Q: Which surface of bovine ubiquitin-conjugating enzyme E2 K does this 80-residue minibinder cover?

The target sequence is: ANIAVQRIKREFKEVLKSEETSKNQIKVDLVDENFTELRGEIAGPPDTPYEGGRYQLEIKIPETYPFNPPKVRFITKIWHPNISSVTGAICLDILKDQWAAAMTLRTVLLSLQALLAAAEPDDPQDAVVANQYKQNPEMFKQTARLWAHVYAGAPVSSPEYTKKIENLCAMGFDRNAVIVALSSKSWDVETATELLLSN

The starting binder is: STPLARELHRMILREFRRFARKLKADNPGISEDELIDRSILFFERAIKETEAEYGIRFTVDELDEMARAFLQFGAELVAQ

Here is the predicted structure of the unmutated complex.
């Protein structure tokens, strides 16, 4: 048997039996029978803009696992300095140079939850989000909470931001494009409209 | 890779094979999971100790090559 598959099968069972899974904090599902691709899910941590949201993750297992980390990205769109708002690419040290072969799928999922609760804006994946995080923390929180509502199923979000989205969508622009443009342009309707029209 | 990196690669694999065979011989009832876990730990430590001792840093490609060699030998070891 393949050692990568043996480790992933054991780690998959570890997640399924974990307290965090029983408390709906993390989840893992199999995408293919060969254990080369998994679907992860994490709950947004309490006392963060992500609270109440649930975030799906694409997890690809390299053939050199566990000596190289799994390749993980967010499928669910999220507004976070260390996660690309476009691609879901993640900047996290354990997914690159700080990975250790003893780490498991459970460790990865819990570390991603921790990343949501403790952003590292000085080592960003998304410069626009990171700049907003540093320069206007309240706007960042409201934007992140809106994205959690729209994309991750979190309950309520800002009525002001929702109205701006509705107004631009009524002009005929694509809803996802509207949200990105407003989020990227400090919720200023004029500059967001300029961005939408340039594309 | 450099000639030094290639020679150190061979050395690490020889030491790993010796360790793994001795571990299995000394512990005939050892589970596959325990054998694999201890082998992975040994291999990872051997790489780090070699880098420190010889003042080098293996490249990503060199590390991947060593990992593949480990996985090949490990599969043979547990198949027995």
């Amino acid at each position: 048997a393949n050692i990568a598959v043996q480790r992933i099968k054991r780690e998959f069972k570890e997640v399924l039996k974990s307290e965090e899974t029983s408390k709906n904090q993390i989840k893992v599902d199999l995408v293919d029978e060969n254990f080369t691709e998994l679907r992860g899910e994490i709950a947004g941590p309490p006392d963060t803009p992500y609270e109440g949201g649930r975030y799906q993750l694409e997890i690809k297992i390299p053939e050199t696992y566990p000596f190289n980390p799994p390749k993980v990205r967010f499928i669910t769109k999220i507004w976070h300095p260390n996660i690309s708002s476009v691609t879901g690419a993640i900047c996290l040290d354990i997914l690159k140079d700080q990975w250790a072969a003893a780490m498991t799928l459970r460790t990865v999922l819990l570390s991603l939850q921790a990343l949501l609760a403790a952003a590292e804006p000085d080592d960003p994946q998304d410069a626009v989000v990171a700049n907003q995080y540093k320069q206007n923390p309240e706007m960042f929180k409201q934007t992140a909470r809106l994205w959690a509502h729209v994309y991750a199923g979190a309950p309520v979000s800002s009525p002001e931001y929702t109205k701006k989205i509705e107004n631009l969508c009524a002009m005929g622009f694509d809803r996802n494009a509207v949200i990105v443009a407003l989020s990227s342009k400090s919720w200023d309707v004029e500059t967001a409209t300029e961005l939408l029209l340039s594309n | 890779s450099t000639p030094l990196a290639r020679e150190l690669h061979r050395m690490i694999l020889r030491e790993f094979r010796r360790f793994a065979r001795k571990l299995k011989a000394d512990n005939p009832g050892i589970s596959e999971d325990e054998l694999i876990d201890r082998s992975i730990l040994f291999f990872e430590r051997a790489i780090k100790e070699t880098e420190a001792e010889y003042g080098i840093r293996f490249t990503v490609d060199e590390l991947d090559e060593m990992a593949r060699a480990f996985l090949q030998f490990g599969a043979e070891l547990v198949a027995q």

A: It covers a helix near the target's N-terminus, carrying Ile3, Gln6, Arg7 and Arg10, and loops spanning Glu63 to Asn68 and Trp99 to Ala102. The binder meets this mix of charged and hydrophobic groups with its second and third helices. All structures and binding effects here are computed predictions, not experimental measurements. Each candidate is compared with the template, meaning the best design so far.

Q: Are D33Q, I40Q and D64N together a neutral change for binding?

A: No, they are predicted to be very detrimental. In the template, binder Asp33 forms a salt bridge with target Arg10, Ile40 rests against target Pro66 and Phe67, and Asp64 hydrogen-bonds to target Asn68. The candidate has no reliable placement. Losing both negative charge and hydrophobic surface may explain that, but no single swap can be blamed.

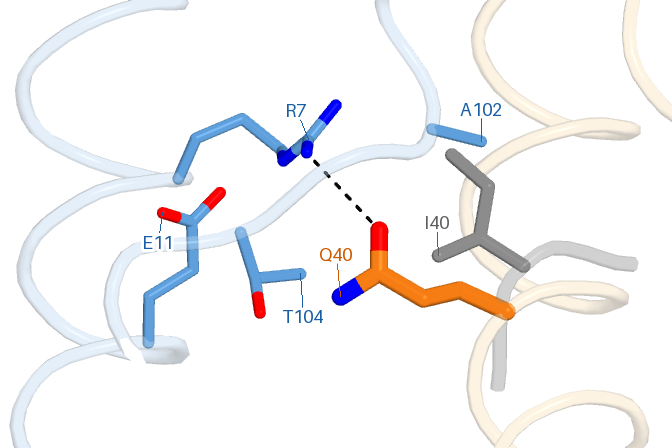
I40Q near target Arg7, Glu11, Ala102 and Thr104, with the old binder laid onto the new pose, the old side chain gray, the new one orange and target residues blue. Here and below, any dashes link polar atoms that lie close in one sampled model; the text goes by what most predictions agree on, which may be fewer bonds.

Q: How does R17K with A67Y and R68Y rate for affinity: positive, negative or null?

A: Strongly negative, by prediction. On helix 3 of the template, Ala67 sits against target Thr64 and Phe67, and Arg68 pairs with target Glu63. Binder Arg17, on helix 1, has no lasting contact. The tyrosines remove a charge pair and may crowd the loop, though the candidate's docking is too uncertain to tell.

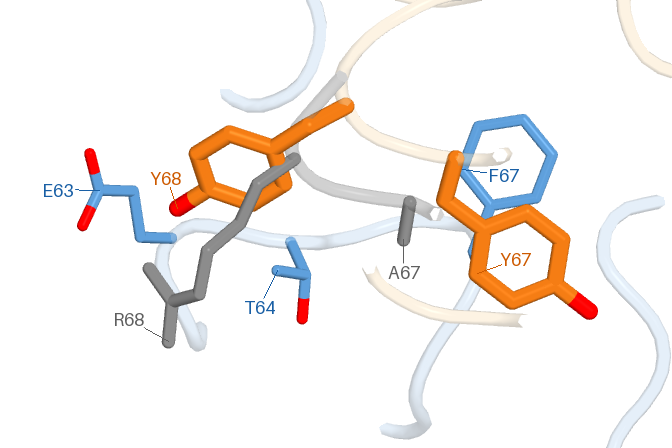
R68Y and A67Y beside target Glu63, Thr64 and Phe67.

Q: Should F70M be avoided?

A: On this template, yes: predicted binding drops. Binder Phe70, on helix 3, lies against target Phe67, and with methionine no dependable binding arrangement emerges. This interface may rely on the contact between the rings.

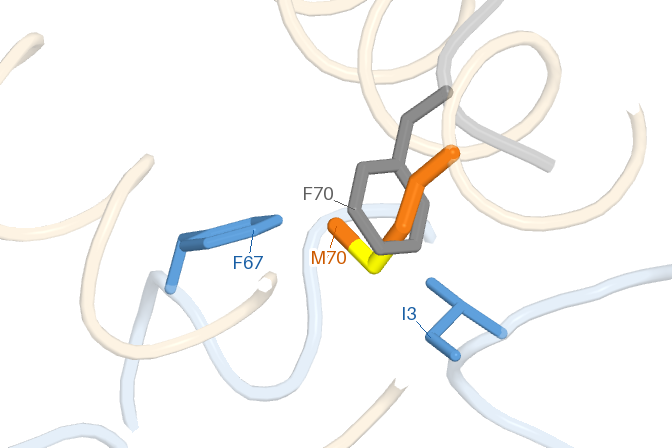
F70M near target Ile3 and Phe67, with the old binder laid onto the new pose.

Q: Does the L71Y candidate hold the target more tightly?

A: Seemingly not; its modelled grip loosens. Binder Leu71, on helix 3, fits among target Ile3, Thr64 and Phe67. A larger ring with a polar tip may suit that space poorly, although the candidate cannot be placed with confidence.

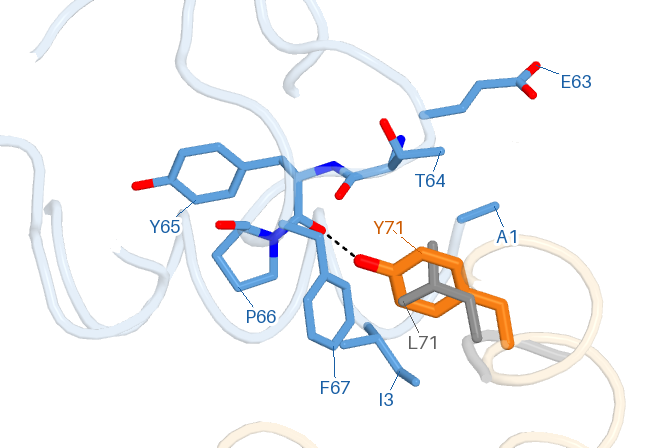
L71Y among target residues including Ile3, Thr64 and Phe67.

Q: Is the combination of E7R, V60Q and G74L neutral?

A: No, it is predicted to be highly beneficial, and it becomes the template. On helix 3, Gly74 only grazes target Ile3, whereas leucine supplies a hydrophobic side chain to cover it. Binder Gln60 adds a hydrogen bond to target Asn68 that valine's side chain cannot make. Position 7, on helix 1, has no steady contact either way. Binder Ile36 also gains contact with target Gln6, and binder Ala75 with Ile3. Both helix 3 swaps plausibly help, but their shares cannot be separated.

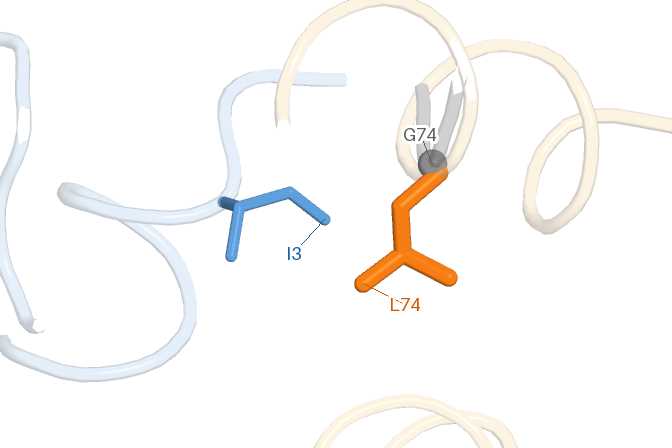
G74L beside target Ile3.

Q: Would you rate H9M positive, negative or null?

A: Null, most likely, for predicted affinity, so the template stays. Neither side chain at this helix 1 position engages the target. The salt bridge from binder Arg68 to target Glu63 disappears without evident cost.

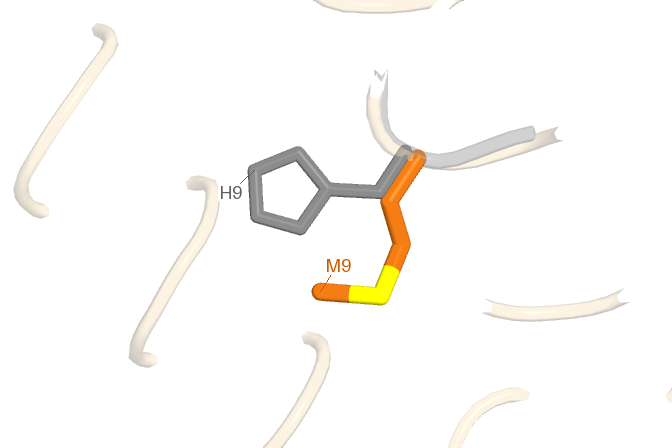
H9M, with no target residue close enough to draw.

Q: Should the set D33K, D37E and D64Y be avoided?

A: Yes, predicted binding drops sharply. The template's Asp33 and Asp37, on helix 2, both pair with target Arg10, while its Asp64 bonds to target Asn68. Lysine may repel the arginine, glutamate changes the acid's reach, and tyrosine adds bulk by the loop. With simultaneous swaps and no trustworthy pose, these remain possibilities.

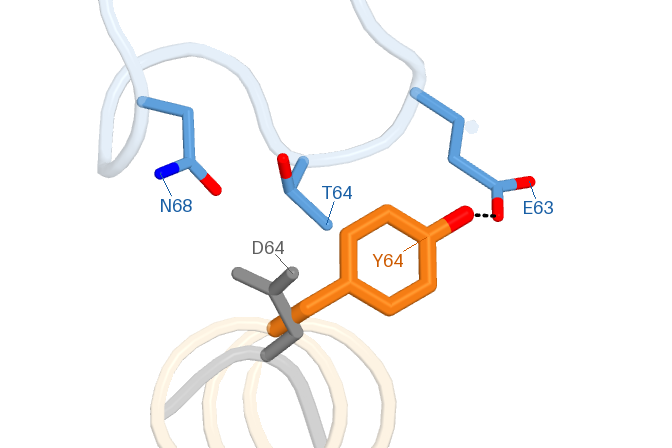
D64Y near target Glu63, Thr64 and Asn68.

Q: Does F70M tighten the hold of the present template?

A: Seemingly yes: predicted binding improves, and this candidate becomes the template. Met70 only brushes target Phe67, but binder Ile47 and Leu63 now meet that ring as Ile40 and Leu71 leave it. Binder Asp37 also gains a salt bridge to target Arg7. The same swap hurts the starting design, so perhaps the contacts added since then let the interface resettle around a flexible side chain.

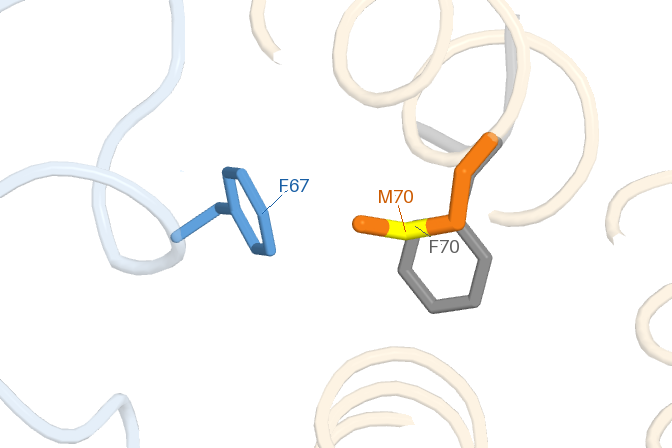
F70M beside target Phe67.

Q: Is E32D neutral as far as binding goes?

A: Yes, about neutral in the predictions, and it is not kept. Binder Glu32, on helix 2, hydrogen-bonds to target Gln6, and the shorter aspartate does not. Binder Asp33 and Ile36 lose their hold on Gln6 too, suggesting that this target residue contributes little.

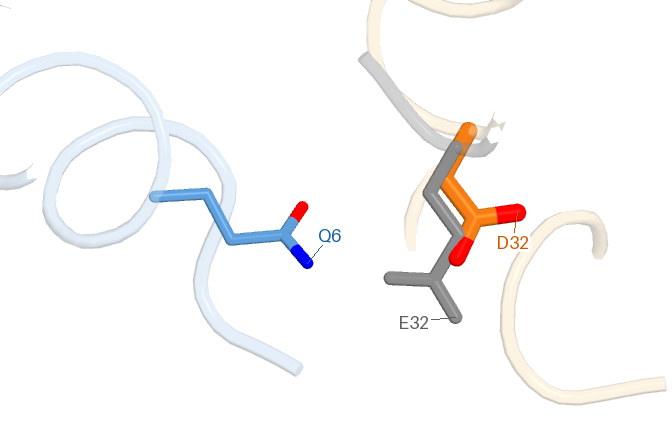
E32D near target Gln6.

Q: Is L63V positive, negative or null for affinity?

A: Negative, the predictions suggest. Binder Leu63 reaches target Phe67 from helix 3, while valine falls short. Binder Ile40 and Leu71 return to the ring, but Ile47 leaves it, and the links from Glu32 to target Gln6 and Asp37 to target Arg7 vanish. Leucine's length seems to support this template's arrangement.

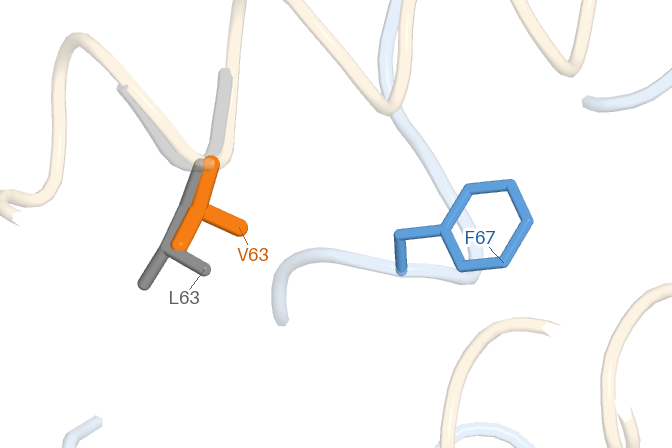
L63V near target Phe67.

Q: Is D33Y a swap to avoid?

A: Yes, computed binding falls steeply. In this template, Asp33 hydrogen-bonds to target Gln6 and forms a salt bridge with target Arg10. Tyrosine touches both but makes neither bond, and binder Glu32 and Ile36 also part from Gln6. Since E32D sheds Gln6 contacts harmlessly, the missing charge opposite Arg10 is the likelier cause.

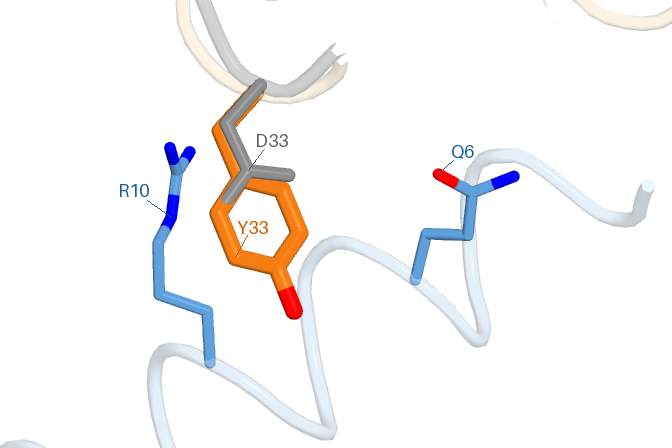
D33Y beside target Gln6 and Arg10.

Q: Does L71I give a firmer grip?

A: Seemingly not; the predicted grip is far looser. Binder Leu71 spans target Ile3 and Thr64, whereas isoleucine keeps only Ile3. Packing is also lost between binder Glu44 and target Ala101, and between binder Ala75 and target Ile3. Isoleucine is the same size but branches nearer the backbone, so shape appears to matter here.

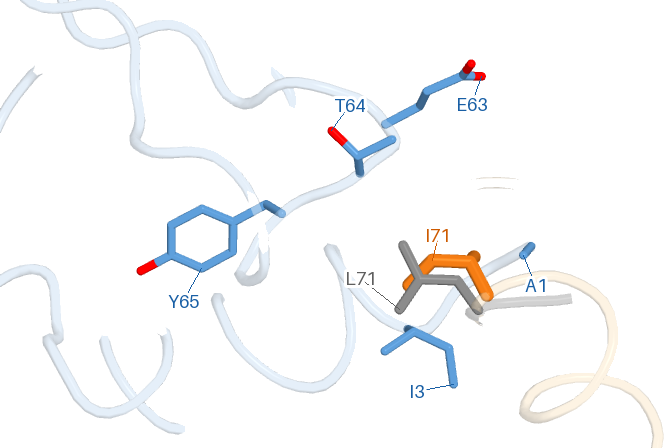
L71I among target residues including Ile3, Glu63 and Thr64.

Q: Taken together, are M11R, I12T and E32D neutral?

A: Yes, expected binding is about the same, and the template stands. Binder positions 11 and 12, on helix 1, make no stable target contact before or after. Asp32 trades the hydrogen bond to target Gln6 for a glancing touch, again suggesting that the bond is dispensable. Binder Glu44 also stops resting against target Ala101.

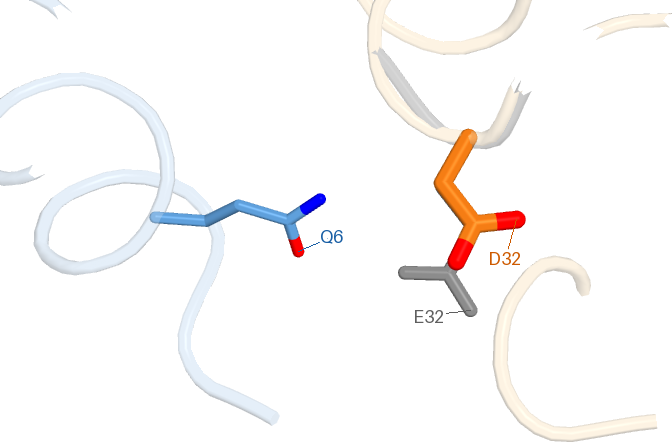
E32D beside target Gln6.

Q: How would you rate A67R for affinity?

A: Most likely very negative, going by the predictions. Binder Ala67 tucks against target Thr64 and Phe67. Arginine keeps Phe67 and bonds to target Asn68, but gives up Thr64. Despite some new packing elsewhere, binder Asp37 loses target Arg7, and binder Glu44 loses target Ala101, including its hydrogen bond to the backbone. A large residue here may shift the whole binder, which would also fit the candidate containing A67Y.

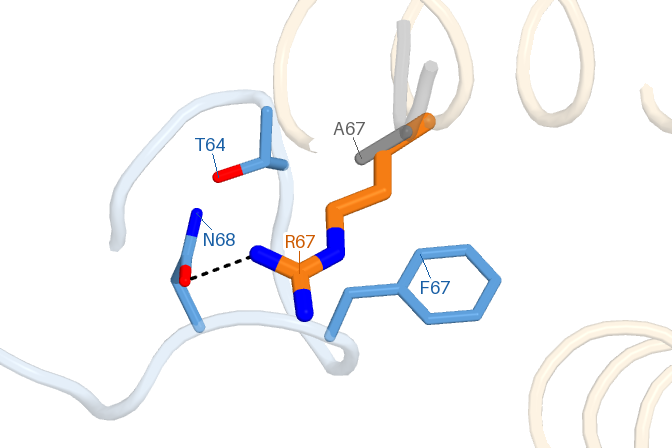
A67R beside target Thr64, Phe67 and Asn68.

Q: Should a designer steer clear of I47W?

A: Yes, modelled binding drops. Binder Ile47, on helix 2, touches target Phe67, while tryptophan finds no steady partner on the target. Binder Leu63 also leaves Phe67 as Ile40 and Leu71 return to it. The broad indole probably cannot occupy isoleucine's place.

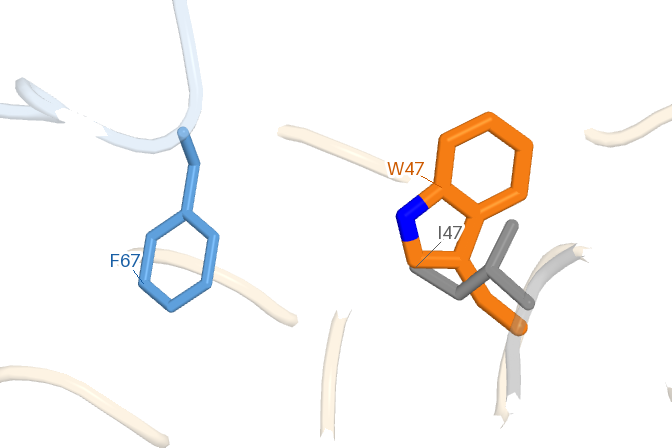
I47W near target Phe67.

Q: Does the D37Y candidate hold on more tightly?

A: Seemingly not; its computed hold weakens greatly. Binder Asp37 forms salt bridges with target Arg7 and Arg10, and tyrosine exchanges them for contact with target Ala102. Binder Asp33 and Ile36 let go of target Gln6, and Glu44 loses its hydrogen bond to target Ala101. A little hydrophobic contact apparently cannot replace an acid facing these arginines.

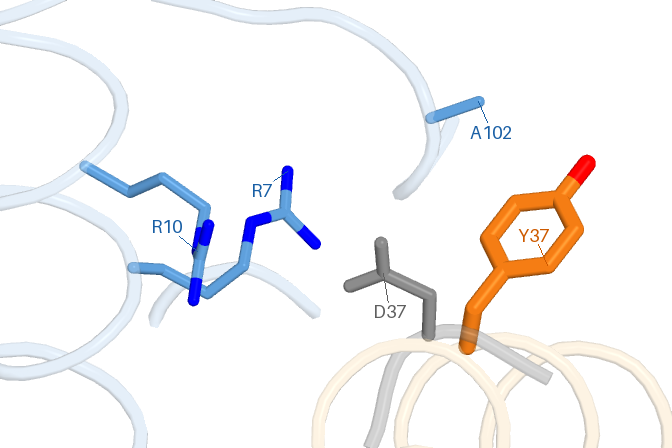
D37Y near target Arg7, Arg10 and Ala102.

Q: Is V78L a neutral change?

A: Yes, it is predicted to be roughly neutral and is not carried forward. Binder Val78, near the end of helix 3, has no regular target contact. Leucine reaches target Ala1, but binder Ala75 loses packing with target Ile3, as does binder Glu44 with target Ala101. The gain and losses may cancel.

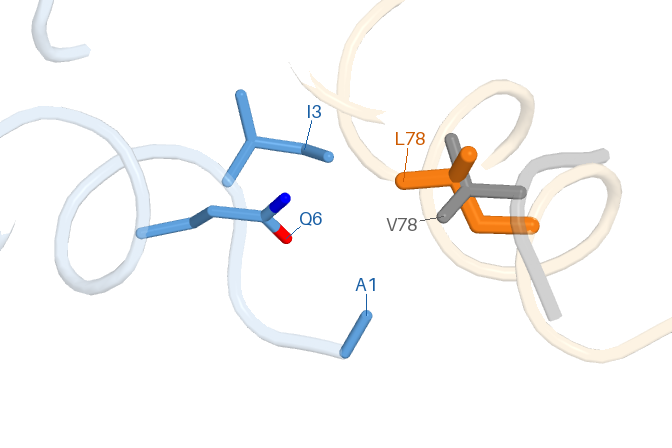
V78L near target Ala1, Ile3 and Gln6.

Q: Does F43G rate as positive, negative or null?

A: Positive for predicted affinity, and it becomes the template. Binder Phe43, on helix 2, presses against target Phe67, which glycine scarcely reaches. Binder Ile40 and Leu71 regain that ring, while Ile47 and Leu63 release it. Removing bulk may let the target loop seat better. However, similar exchanges accompany L63V and I47W, so the contacts alone do not explain the gain.

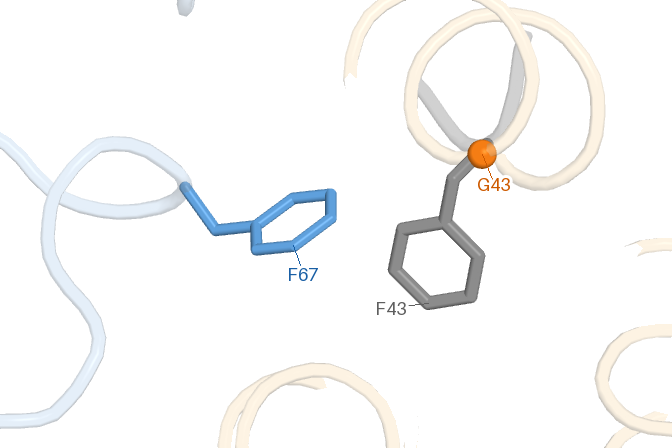
F43G beside target Phe67.

Q: Should L71M be avoided?

A: Yes, binding is expected to drop. Methionine keeps leucine's contacts with target Ile3, Thr64 and Phe67 and adds target Ala4. Binder Leu41 also reaches target Ala102, while binder Arg68 loses packing against target Glu63. Touching more residues need not mean fitting better: with tyrosine and isoleucine also faring worse, leucine's particular shape seems preferred.

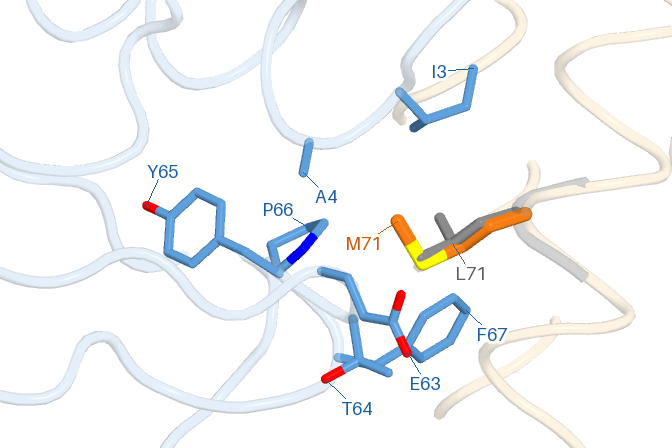
L71M among target residues including Ile3, Ala4, Thr64 and Phe67.

Q: Which candidate is best overall?

A: The one carrying E7R, F43G, V60Q, F70M and G74L. It is predicted to bind far better than the start, with a confidently modelled interface.

Its sequence is: STPLARRLHRMILREFRRFARKLKADNPGISEDELIDRSILFGERAIKETEAEYGIRFTQDELDEMARAMLQFLAELVAQ

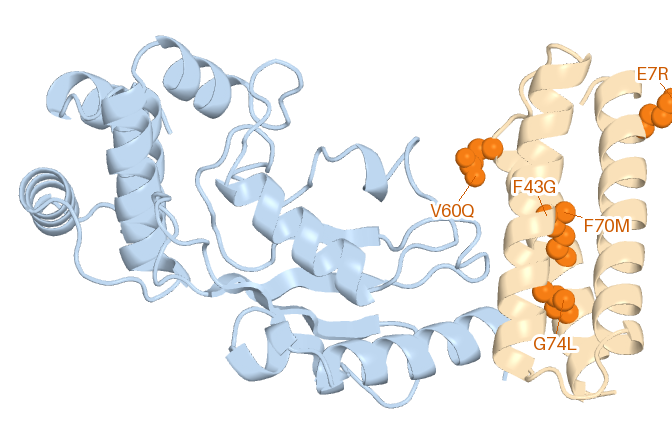
The final complex, with the target pale blue, the binder pale orange and side chains that differ from the start as orange spheres.

Q: What does this target want from a binder?

A: The predictions favor aspartates at binder positions 33 and 37, facing the target's Arg7 and Arg10 patch. They also favor well-fitted hydrophobic cover: binder Ile36, Leu71, Leu74 and Ala75 over target Ile3, and binder Ile40, Ala67, Met70 and Leu71 around target Phe67. Position 67 does best small, 71 as leucine, and 43 as glycine rather than phenylalanine. Methionine at 70 is favored only once E7R, V60Q and G74L are present.

Around that core, the favored design has Gln60 and Asp64 bonding to target Asn68, Arg68 pairing with target Glu63, and Glu44 bonding to the backbone of target Ala101, though no single swap tests these. The swaps at binder positions 9, 11, 12, 32 and 78 make little predicted difference.

The predictions argue against giving up either central aspartate, adding bulk at 47 or 67, reshaping Leu71, or shortening Leu63 while it contacts target Phe67.